The target is a VOC (vicinal oxygen chelate) family protein from Pseudoalteromonas, possibly a single domain of it.

Target sequence: MSNPFHLSLVVPELRLSEEFYVNFLGCKKGRDTGKWIDIIFFGHQLTLHQETETMKAQSIDHFGVILEKAEWLSIIQKVEVDTLPFVLPPNEKTNDDNSESGKFIINDPAGNLIEFKFYKKSPLIIVS

Its site spans helices, strands and loops. Leu16, Phe20, Phe24, Leu84, Pro85, Val87 and Pro109 offer nonpolar surface, Asn107 offers hydrogen bonds, and Glu13, Glu19, Glu51 and Asp82 add negative charge.

The starting design is a 63-residue minibinder: MSRGKRMARAMSILRIVRPAGQQQKAMRELIKVEGDREEVEKIADKYNMSAKRKKELIKALFE

Modelled complex:
Amino acid sequence: MSNPFHLSLVVPELRLSEEFYVNFLGCKKGRDTGKWIDIIFFGHQLTLHQETETMKAQSIDHFGVILEKAEWLSIIQKVEVDTLPFVLPPNEKTNDDNSESGKFIINDPAGNLIEFKFYKKSPLIIVS
Amino acid sequence: MSRGKRMARAMSILRIVRPAGQQQKAMRELIKVEGDREEVEKIADKYNMSAKRKKELIKALFE
Repeated sequence: MSNPFHLSLVVPELRLSEEFYVNFLGCKKGRDTGKWIDIIFFGHQLTLHQETETMKAQSIDHFGVILEKAEWLSIIQKVEVDTLPFVLPPNEKTNDDNSESGKFIINDPAGNLIEFKFYKKSPLIIVS
Repeated sequence: MSRGKRMARAMSILRIVRPAGQQQKAMRELIKVEGDREEVEKIADKYNMSAKRKKELIKALFE
């Protein structure tokens, strides 16, 4: 992927969210100003901002990442070992082209929904 | 278990709160009092959580 995605979130307690993404999900941290931090979210930039009186979270439905199946399964293992409830339990299906895909959804500590997916045949490739 | 993981568990339980606007309010309030069991119980009552869900919330945060 030549152009990483960027997402910015405002969270109620920056250190609480940092602990989840860095220590639980295994993401590395980039820049850290104390008021905001960069999480290297599976090759993309997730910036977390500390909520203030003048900076409040705005609602998004969910976000996520498409992973290779092996990494998708490894995240499931972490979730299950720590007994974190799924918002959407892991499910797999065979698509119309006979390829396989799967997804699950969890909450982060700020209540954001994170969807983890895999595709055996990437939908991002246009075959001509 | 770390605070981040306990709070992520609690957020999953709070998704039962309806409508979605009340759900987000409950989540924000919960973070502010996460270490105080009595205050967490008050939030569960305020948002009309069943006794079963209230127990699940307490377990998620304090076990």

Its first helix lies along the site, while its second reaches the target near Pro12 and Gly111. All structures and binding changes described here come from computation, and none has been measured at the bench.

Trial 1 makes the replacement M7Q. Met7, in the binder's first helix, rests against the target's Leu16 and Pro109. The change is predicted to impair binding, and the starting design remains the running best. The variant cannot be placed reliably, but a polar amide is probably a poor substitute for methionine between two nonpolar side chains.

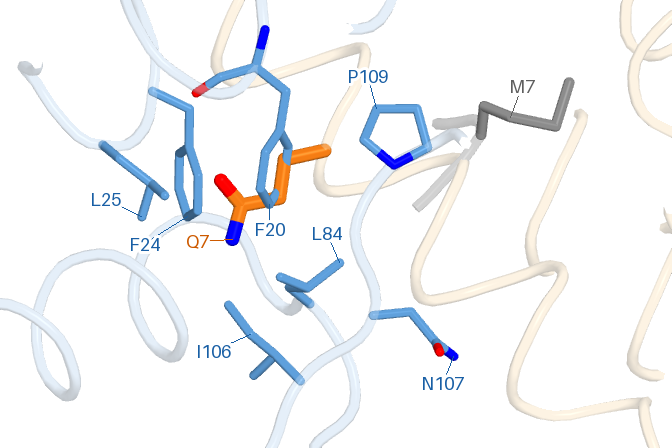
M7Q, laid onto the earlier pose near target Phe20, Asn107 and Pro109, with the old side chain gray, the new one orange and target residues blue. Each close-up shows one of several predicted models, with close polar atoms joined by dashes; some don't hold up in repeat predictions, and the text doesn't count them.

Trial 2 tests R28I in the second helix, where the binder's Arg28 touches target Pro12 and forms a salt bridge with Glu51. This is predicted to destabilize the complex and is dropped. No dependable pose emerges. Isoleucine cannot pair with a carboxylate, so the lost charge may be responsible.

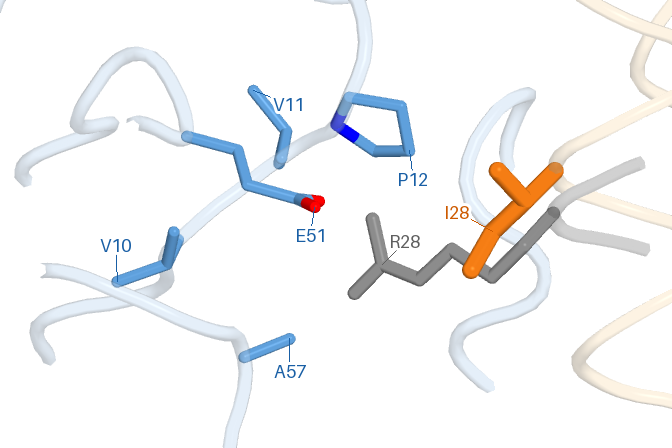
R28I with target Val11, Pro12 and Glu51.

Trial 3 combines M7I and R15F. Binder Met7 contacts target Leu16 and Pro109, and binder Arg15 lies along target Val87, Asn107 and Leu113. The pair is predicted to impair binding, so neither is kept. The binding mode is uncertain. Both replacements exchange a long, flexible side chain for a stiffer one, and either could spoil the fit.

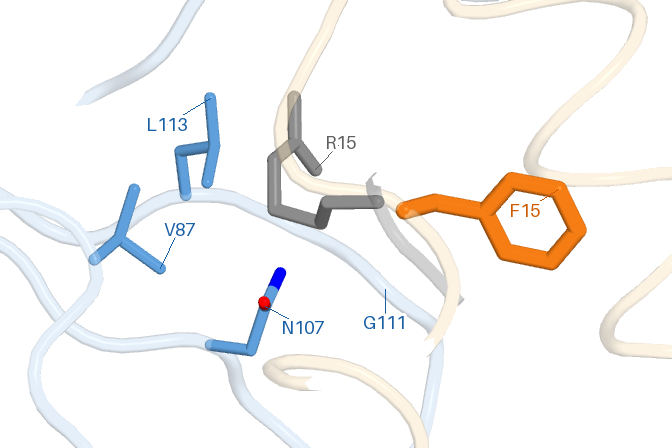
R15F with target Val87, Asn107, Gly111 and Leu113.

Trial 4 pairs K5Q with R9K. The binder's Lys5 touches target Phe24 and forms a salt bridge with Asp82, while its Arg9 leans on target Leu84 and Pro85. Predicted binding is essentially unchanged, and the running best stands. Gln5 keeps the Phe24 contact and hydrogen-bonds to Asp82. Lys9 stays against Pro85 and hydrogen-bonds to the side chain and backbone of target Thr83. This edge of the site seems to accept more than one polar arrangement.

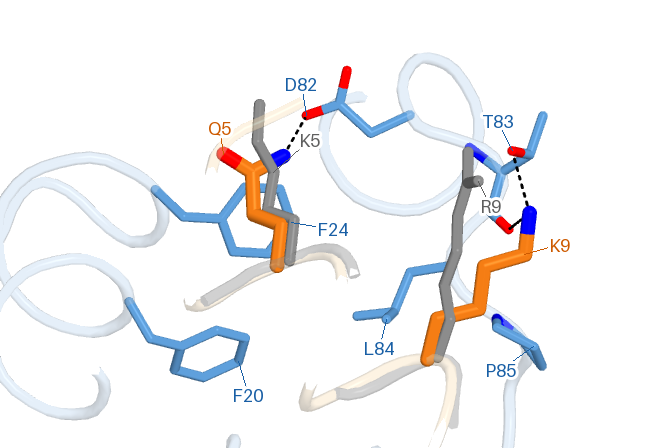
K5Q and R9K with target Phe24, Asp82, Thr83 and Pro85.

Trial 5 introduces A8V and Q24R. Binder Ala8 sits against target Phe20 and Asp108, and binder Gln24, in the second helix, only grazes target Ser59. Together they are predicted to improve binding, and the variant becomes the running best. Val8 retains alanine's contacts and adds target Asn107 and Pro109, while Arg24 hydrogen-bonds to the backbone of target Ile60. Fuller packing and a longer polar reach are both plausible causes, and the trial does not separate them.

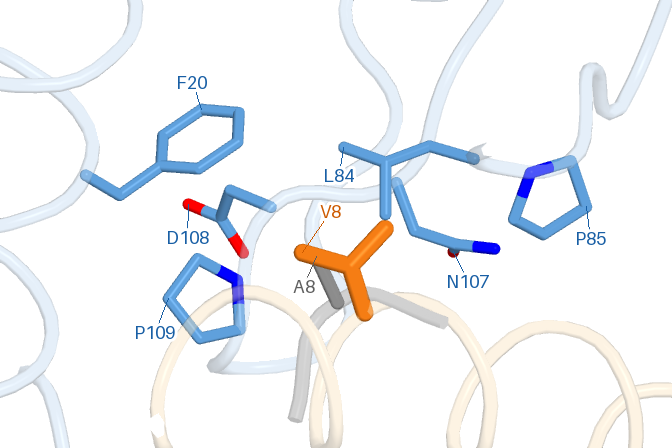
A8V with target Phe20, Asn107, Asp108 and Pro109.

In trial 6, I31E alters a second-helix residue that touches target Pro12. The replacement is predicted to destabilize the complex and is set aside. Glu31 still reaches Pro12, but binder Arg15 loses the hydrogen bonds it has in the running best to target Asn107 and the Gly111 backbone. A carboxylate probably suits the proline ring poorly, especially with the target's acidic Glu13 nearby.

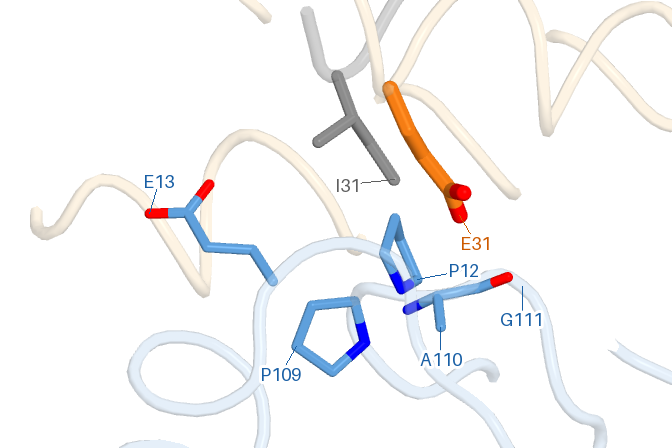
I31E with target Pro12, Glu13 and Ala110.

Trial 7 makes R3H and R15L. Binder Arg3 forms a salt bridge with target Glu13 and touches Leu16. Binder Arg15 hydrogen-bonds to target Asn107 and the Gly111 backbone and touches Leu113. The combination is predicted to impair binding and is not retained. His3 finds no lasting partner, and Leu15 makes only packing contacts with Asn107, Pro109 and Gly111. The binder shifts, pulling its Lys5 off target Phe24, Asp82 and Leu84. Either arginine may have been helping to hold the helix in register.

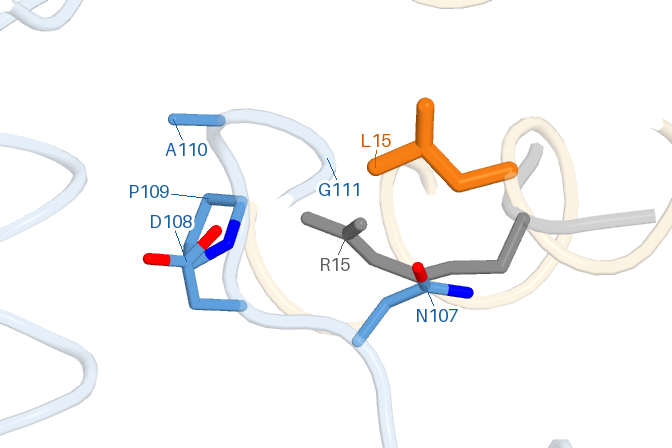
R15L, with the old binder laid onto the new pose, near target Asn107, Pro109 and Gly111.

Trial 8 tests M11I. The binder's Met11 covers target Asn107, Pro109, Ala110 and Gly111. The predicted effect on binding is negligible, so methionine stays. Ile11 keeps these contacts except for Ala110. Elsewhere, the second helix gains contacts around target Pro12 while binder Arg3 loses its salt bridge. A shorter hydrophobic side chain appears adequate over this loop.

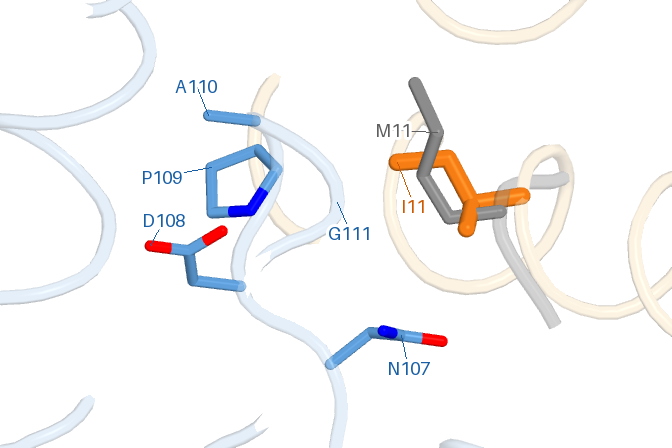
M11I with target Asn107, Pro109, Ala110 and Gly111.

Trial 9, M7G, removes the binder side chain lying against target Leu16 and Pro109. It is predicted to destabilize the complex severely and is discarded. There is no trustworthy pose to inspect. Glycine would leave that nonpolar surface uncovered and also tends to loosen a helix, which could explain why it fares worse than glutamine.

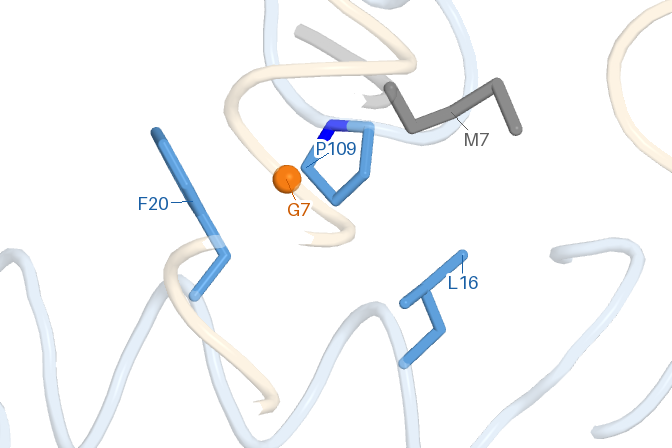
M7G, laid onto the earlier pose, with target Leu16, Phe20 and Pro109.

Trial 10 brings together V8T and R15K. Binder Val8 nestles among target Phe20, Asn107, Asp108 and Pro109, while binder Arg15 hydrogen-bonds to Asn107 and Gly111 and touches Leu113. These replacements are predicted to impair binding greatly, and the running best holds. The variant's placement is unresolved. Threonine mimics valine's shape but would put a hydroxyl beside an aromatic ring, and lysine keeps the charge without arginine's broad hydrogen-bonding group. Either difference may matter.

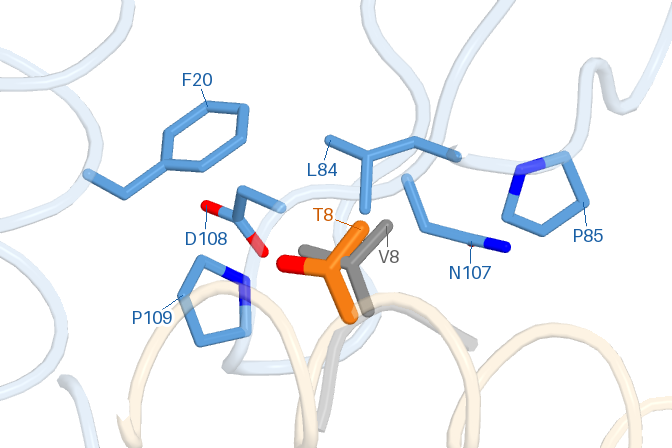
V8T with target Phe20, Leu84, Asn107 and Pro109.

Trial 11 makes G4A near the start of the first helix, where binder Gly4 only brushes target Leu16, Glu19 and Pro109. The added methyl group is predicted to stabilize the complex, giving a new running best. Ala4 settles against target Glu19 and Phe20, and binder Ser2 regains a hydrogen bond to Glu19 that was lost in trial 5. Alanine probably fills a small gap while also favoring the helical backbone.

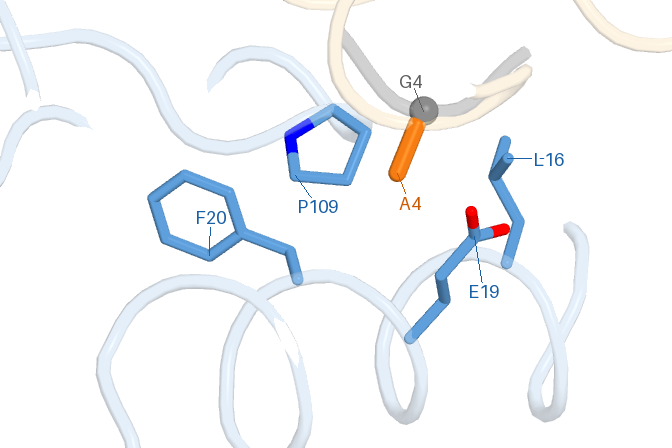
G4A with target Leu16, Glu19 and Phe20.

Trial 12 tests K5V with S12N. Binder Lys5 touches target Phe24 and Leu84 and pairs with Asp82, and binder Ser12 rests on target Pro85. Binding is predicted to stay about the same, and neither replacement is carried forward. Val5 retains only Leu84. Asn12 keeps Pro85 and hydrogen-bonds to target Asn107, while binder Arg15 loses its bonds to Asn107 and Gly111. Gains and losses may cancel, and the Asp82 salt bridge again looks dispensable.

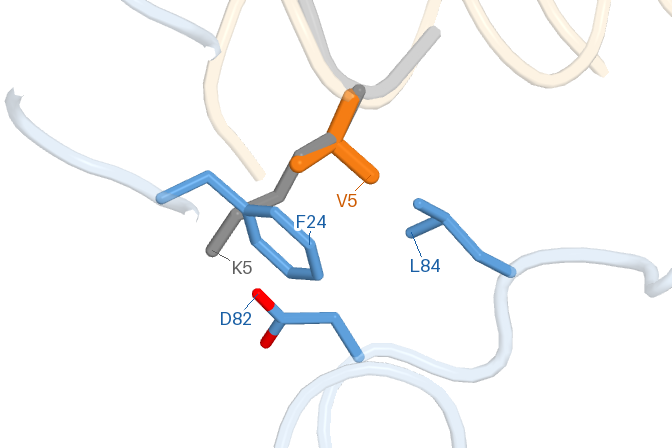
K5V with target Phe24, Asp82 and Leu84.

Trial 13 combines R9K and S12Q. In the running best, binder Arg9 hydrogen-bonds to the target's Asp82 backbone and to Thr83, and both it and binder Ser12 touch target Pro85. The pair is predicted to improve binding and joins the running best. Lys9 gives up those bonds and lies against target Leu84. Gln12 spans Pro85 and Val87 and hydrogen-bonds to Asn107. Glutamine's reach is an attractive explanation, since R9K was part of a neutral pair in trial 4, but neither replacement is tested alone.

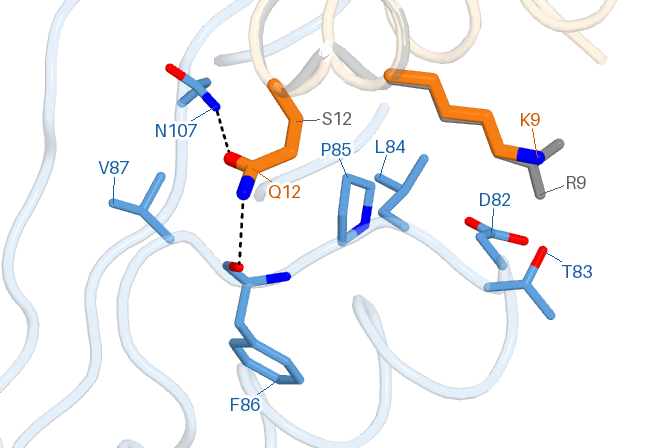
R9K and S12Q with target Thr83, Leu84, Pro85, Val87 and Asn107.

Trial 14 joins R3E to M11I. Binder Arg3 pairs with target Glu13 and touches Leu16, and binder Met11 covers the target from Asn107 to Gly111. The prediction is that binding is strongly impaired, so both are rejected. Glu3 still touches Leu16 but loses the salt bridge and sits close to the like-charged Glu19. Ile11 again lets go of Ala110, and binder Arg15 loses its hydrogen bonds. Because M11I alone was neutral in an earlier background, the charge reversal is the likelier cause.

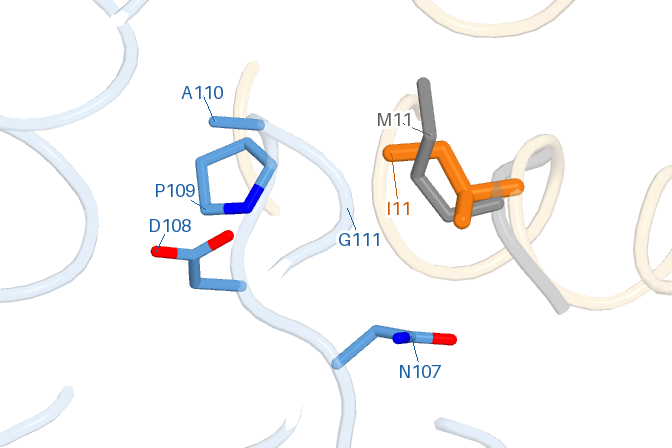
M11I with target Asn107, Pro109, Ala110 and Gly111.

Trial 15 makes K5E and V8A. The binder's Lys5 meets target Phe24, Leu84 and Asp82, and its Val8 meets Phe20, Asn107, Asp108 and Pro109. The two are predicted to destabilize the complex sharply, and the running best is unchanged. Glu5 places a negative charge beside Asp82. Ala8 no longer reaches Asn107, and binder Gln12 loses its hydrogen bond to that residue. Repulsion and thinner packing probably both contribute, in unknown proportions.

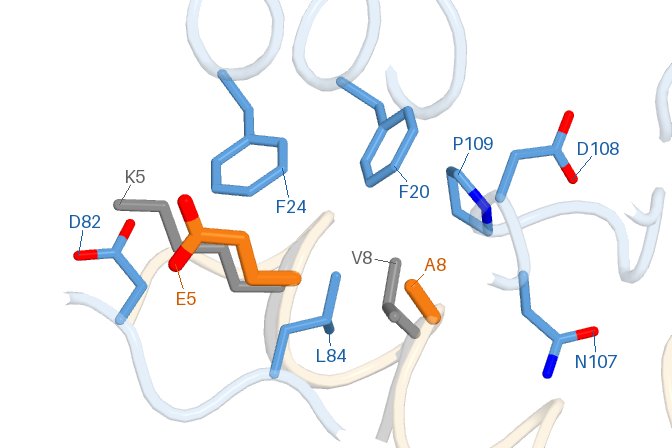
K5E and V8A with target Phe20, Phe24, Asp82 and Asn107.

Trial 16 tests V8K by itself, at the binder position enclosed by target Phe20, Asn107, Asp108 and Pro109. Lysine is predicted to impair binding heavily, and valine stays. The model gives no reliable arrangement for this variant. Despite the nearby aspartate, the space is probably too tight and too nonpolar for a long, charged side chain.

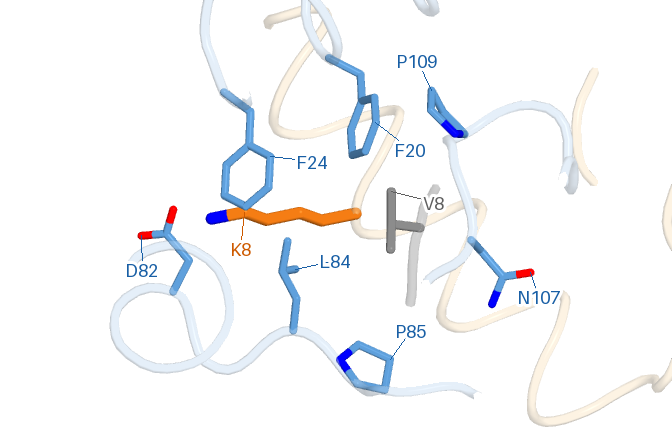
V8K, laid onto the earlier pose, with target Phe20, Leu84, Asn107 and Pro109.

Trial 17 pairs R3Y with A4V. Binder Arg3 engages target Glu13 and Leu16, and binder Ala4 touches target Glu19 and Phe20. This variant is predicted to destabilize the complex and is not adopted. Tyr3 keeps Leu16 but cannot form the salt bridge. Val4 adds Leu16 and Pro109 to its contacts, yet binder Ser2 loses its bond to Glu19 and binder Val8 leaves Asn107. The missing charge or crowding by valine may outweigh the extra contact.

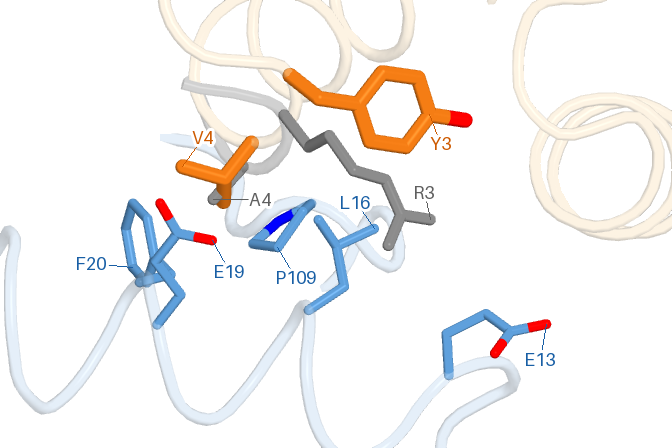
R3Y and A4V with target Glu13, Leu16, Glu19, Phe20 and Pro109.

Trial 18 introduces R3V and V8F, replacing the binder's partner for target Glu13 and Leu16 along with its valine beside Phe20 and Pro109. They are predicted to impair binding by a wide margin, and both are dropped. The binder moves: Val3 touches target Leu16 and Glu19, Phe8 ends up against Phe24, Asp82 and Leu84, and binder Met7 slides onto Glu19, Phe20 and Phe24. The ring may be too large for valine's niche, though the lost salt bridge could also contribute.

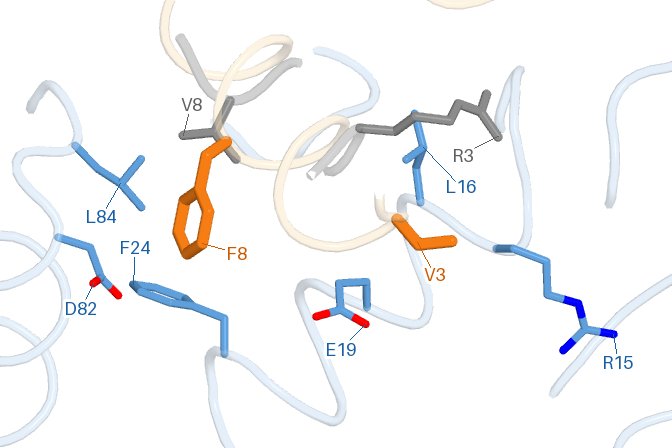
R3V and V8F, with the old binder laid onto the new pose, near target Leu16, Glu19, Phe24, Asp82 and Leu84.

Trial 19 makes Q23R in the second helix, where binder Gln23 has no persistent contact with the target. The replacement is predicted to improve binding and becomes part of the running best. Arg23 has no persistent contact either. Binder Arg15 gains target Val87, while binder Arg24 loses hydrogen bonds to target Gly111 and Asn112. The contacts do not explain the result, although long-range attraction to the acidic site is a possibility.

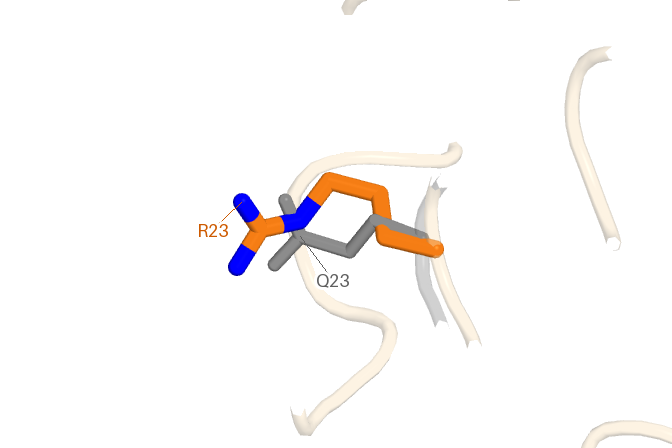
Q23R, with no target residue close enough to be drawn.

The best design overall carries G4A, A8V, R9K, S12Q, Q23R and Q24R. It is predicted to bind far better than the starting design, and its interface is modelled with confidence.

Final sequence: MSRAKRMVKAMQILRIVRPAGQRRKAMRELIKVEGDREEVEKIADKYNMSAKRKKELIKALFE

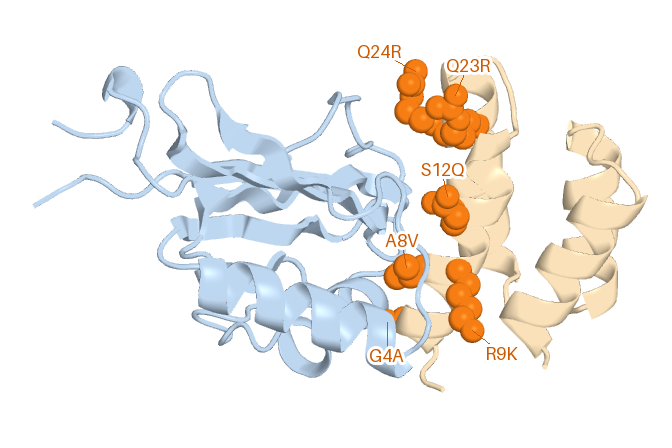
The whole final complex, with the target pale blue, the binder pale orange and side chains that differ from the start as orange spheres.

For this target, the predictions favor a first helix with closely fitted nonpolar side chains at binder positions 4, 7, 8 and 11. Alanine suits position 4 against target Glu19 and Phe20, and methionine suits position 7 against Leu16 and Pro109. Valine at position 8 fits between Phe20 and the Asn107 to Pro109 stretch, while position 11 accepts methionine or isoleucine. Glutamine and glycine at position 7 and lysine at position 8 are disfavored on their own. Threonine or phenylalanine at position 8 and valine at position 4 are suspect, but appear only alongside other replacements.

Around this core, the predictions favor long polar side chains. Binder Arg3 pairs with target Glu13, and binder Gln12 and Arg15 both hydrogen-bond to target Asn107 while touching Val87. Every variant that replaces either arginine is predicted to bind less well, though each also carries a second change. Positions 5 and 9 both end as lysine but seem more tolerant.

In the second helix, the favored design has Ile31 against target Pro12, Arg24 bonded to target Ser59, and Arg23 with no direct partner. Arginine is preferred to isoleucine at position 28, although binder Lys32 is the one that pairs with target Glu51 in the final model. Added negative charge is a consistent thing to avoid: every variant with glutamate at binder position 3, 5 or 31 is predicted to impair binding to this acidic site.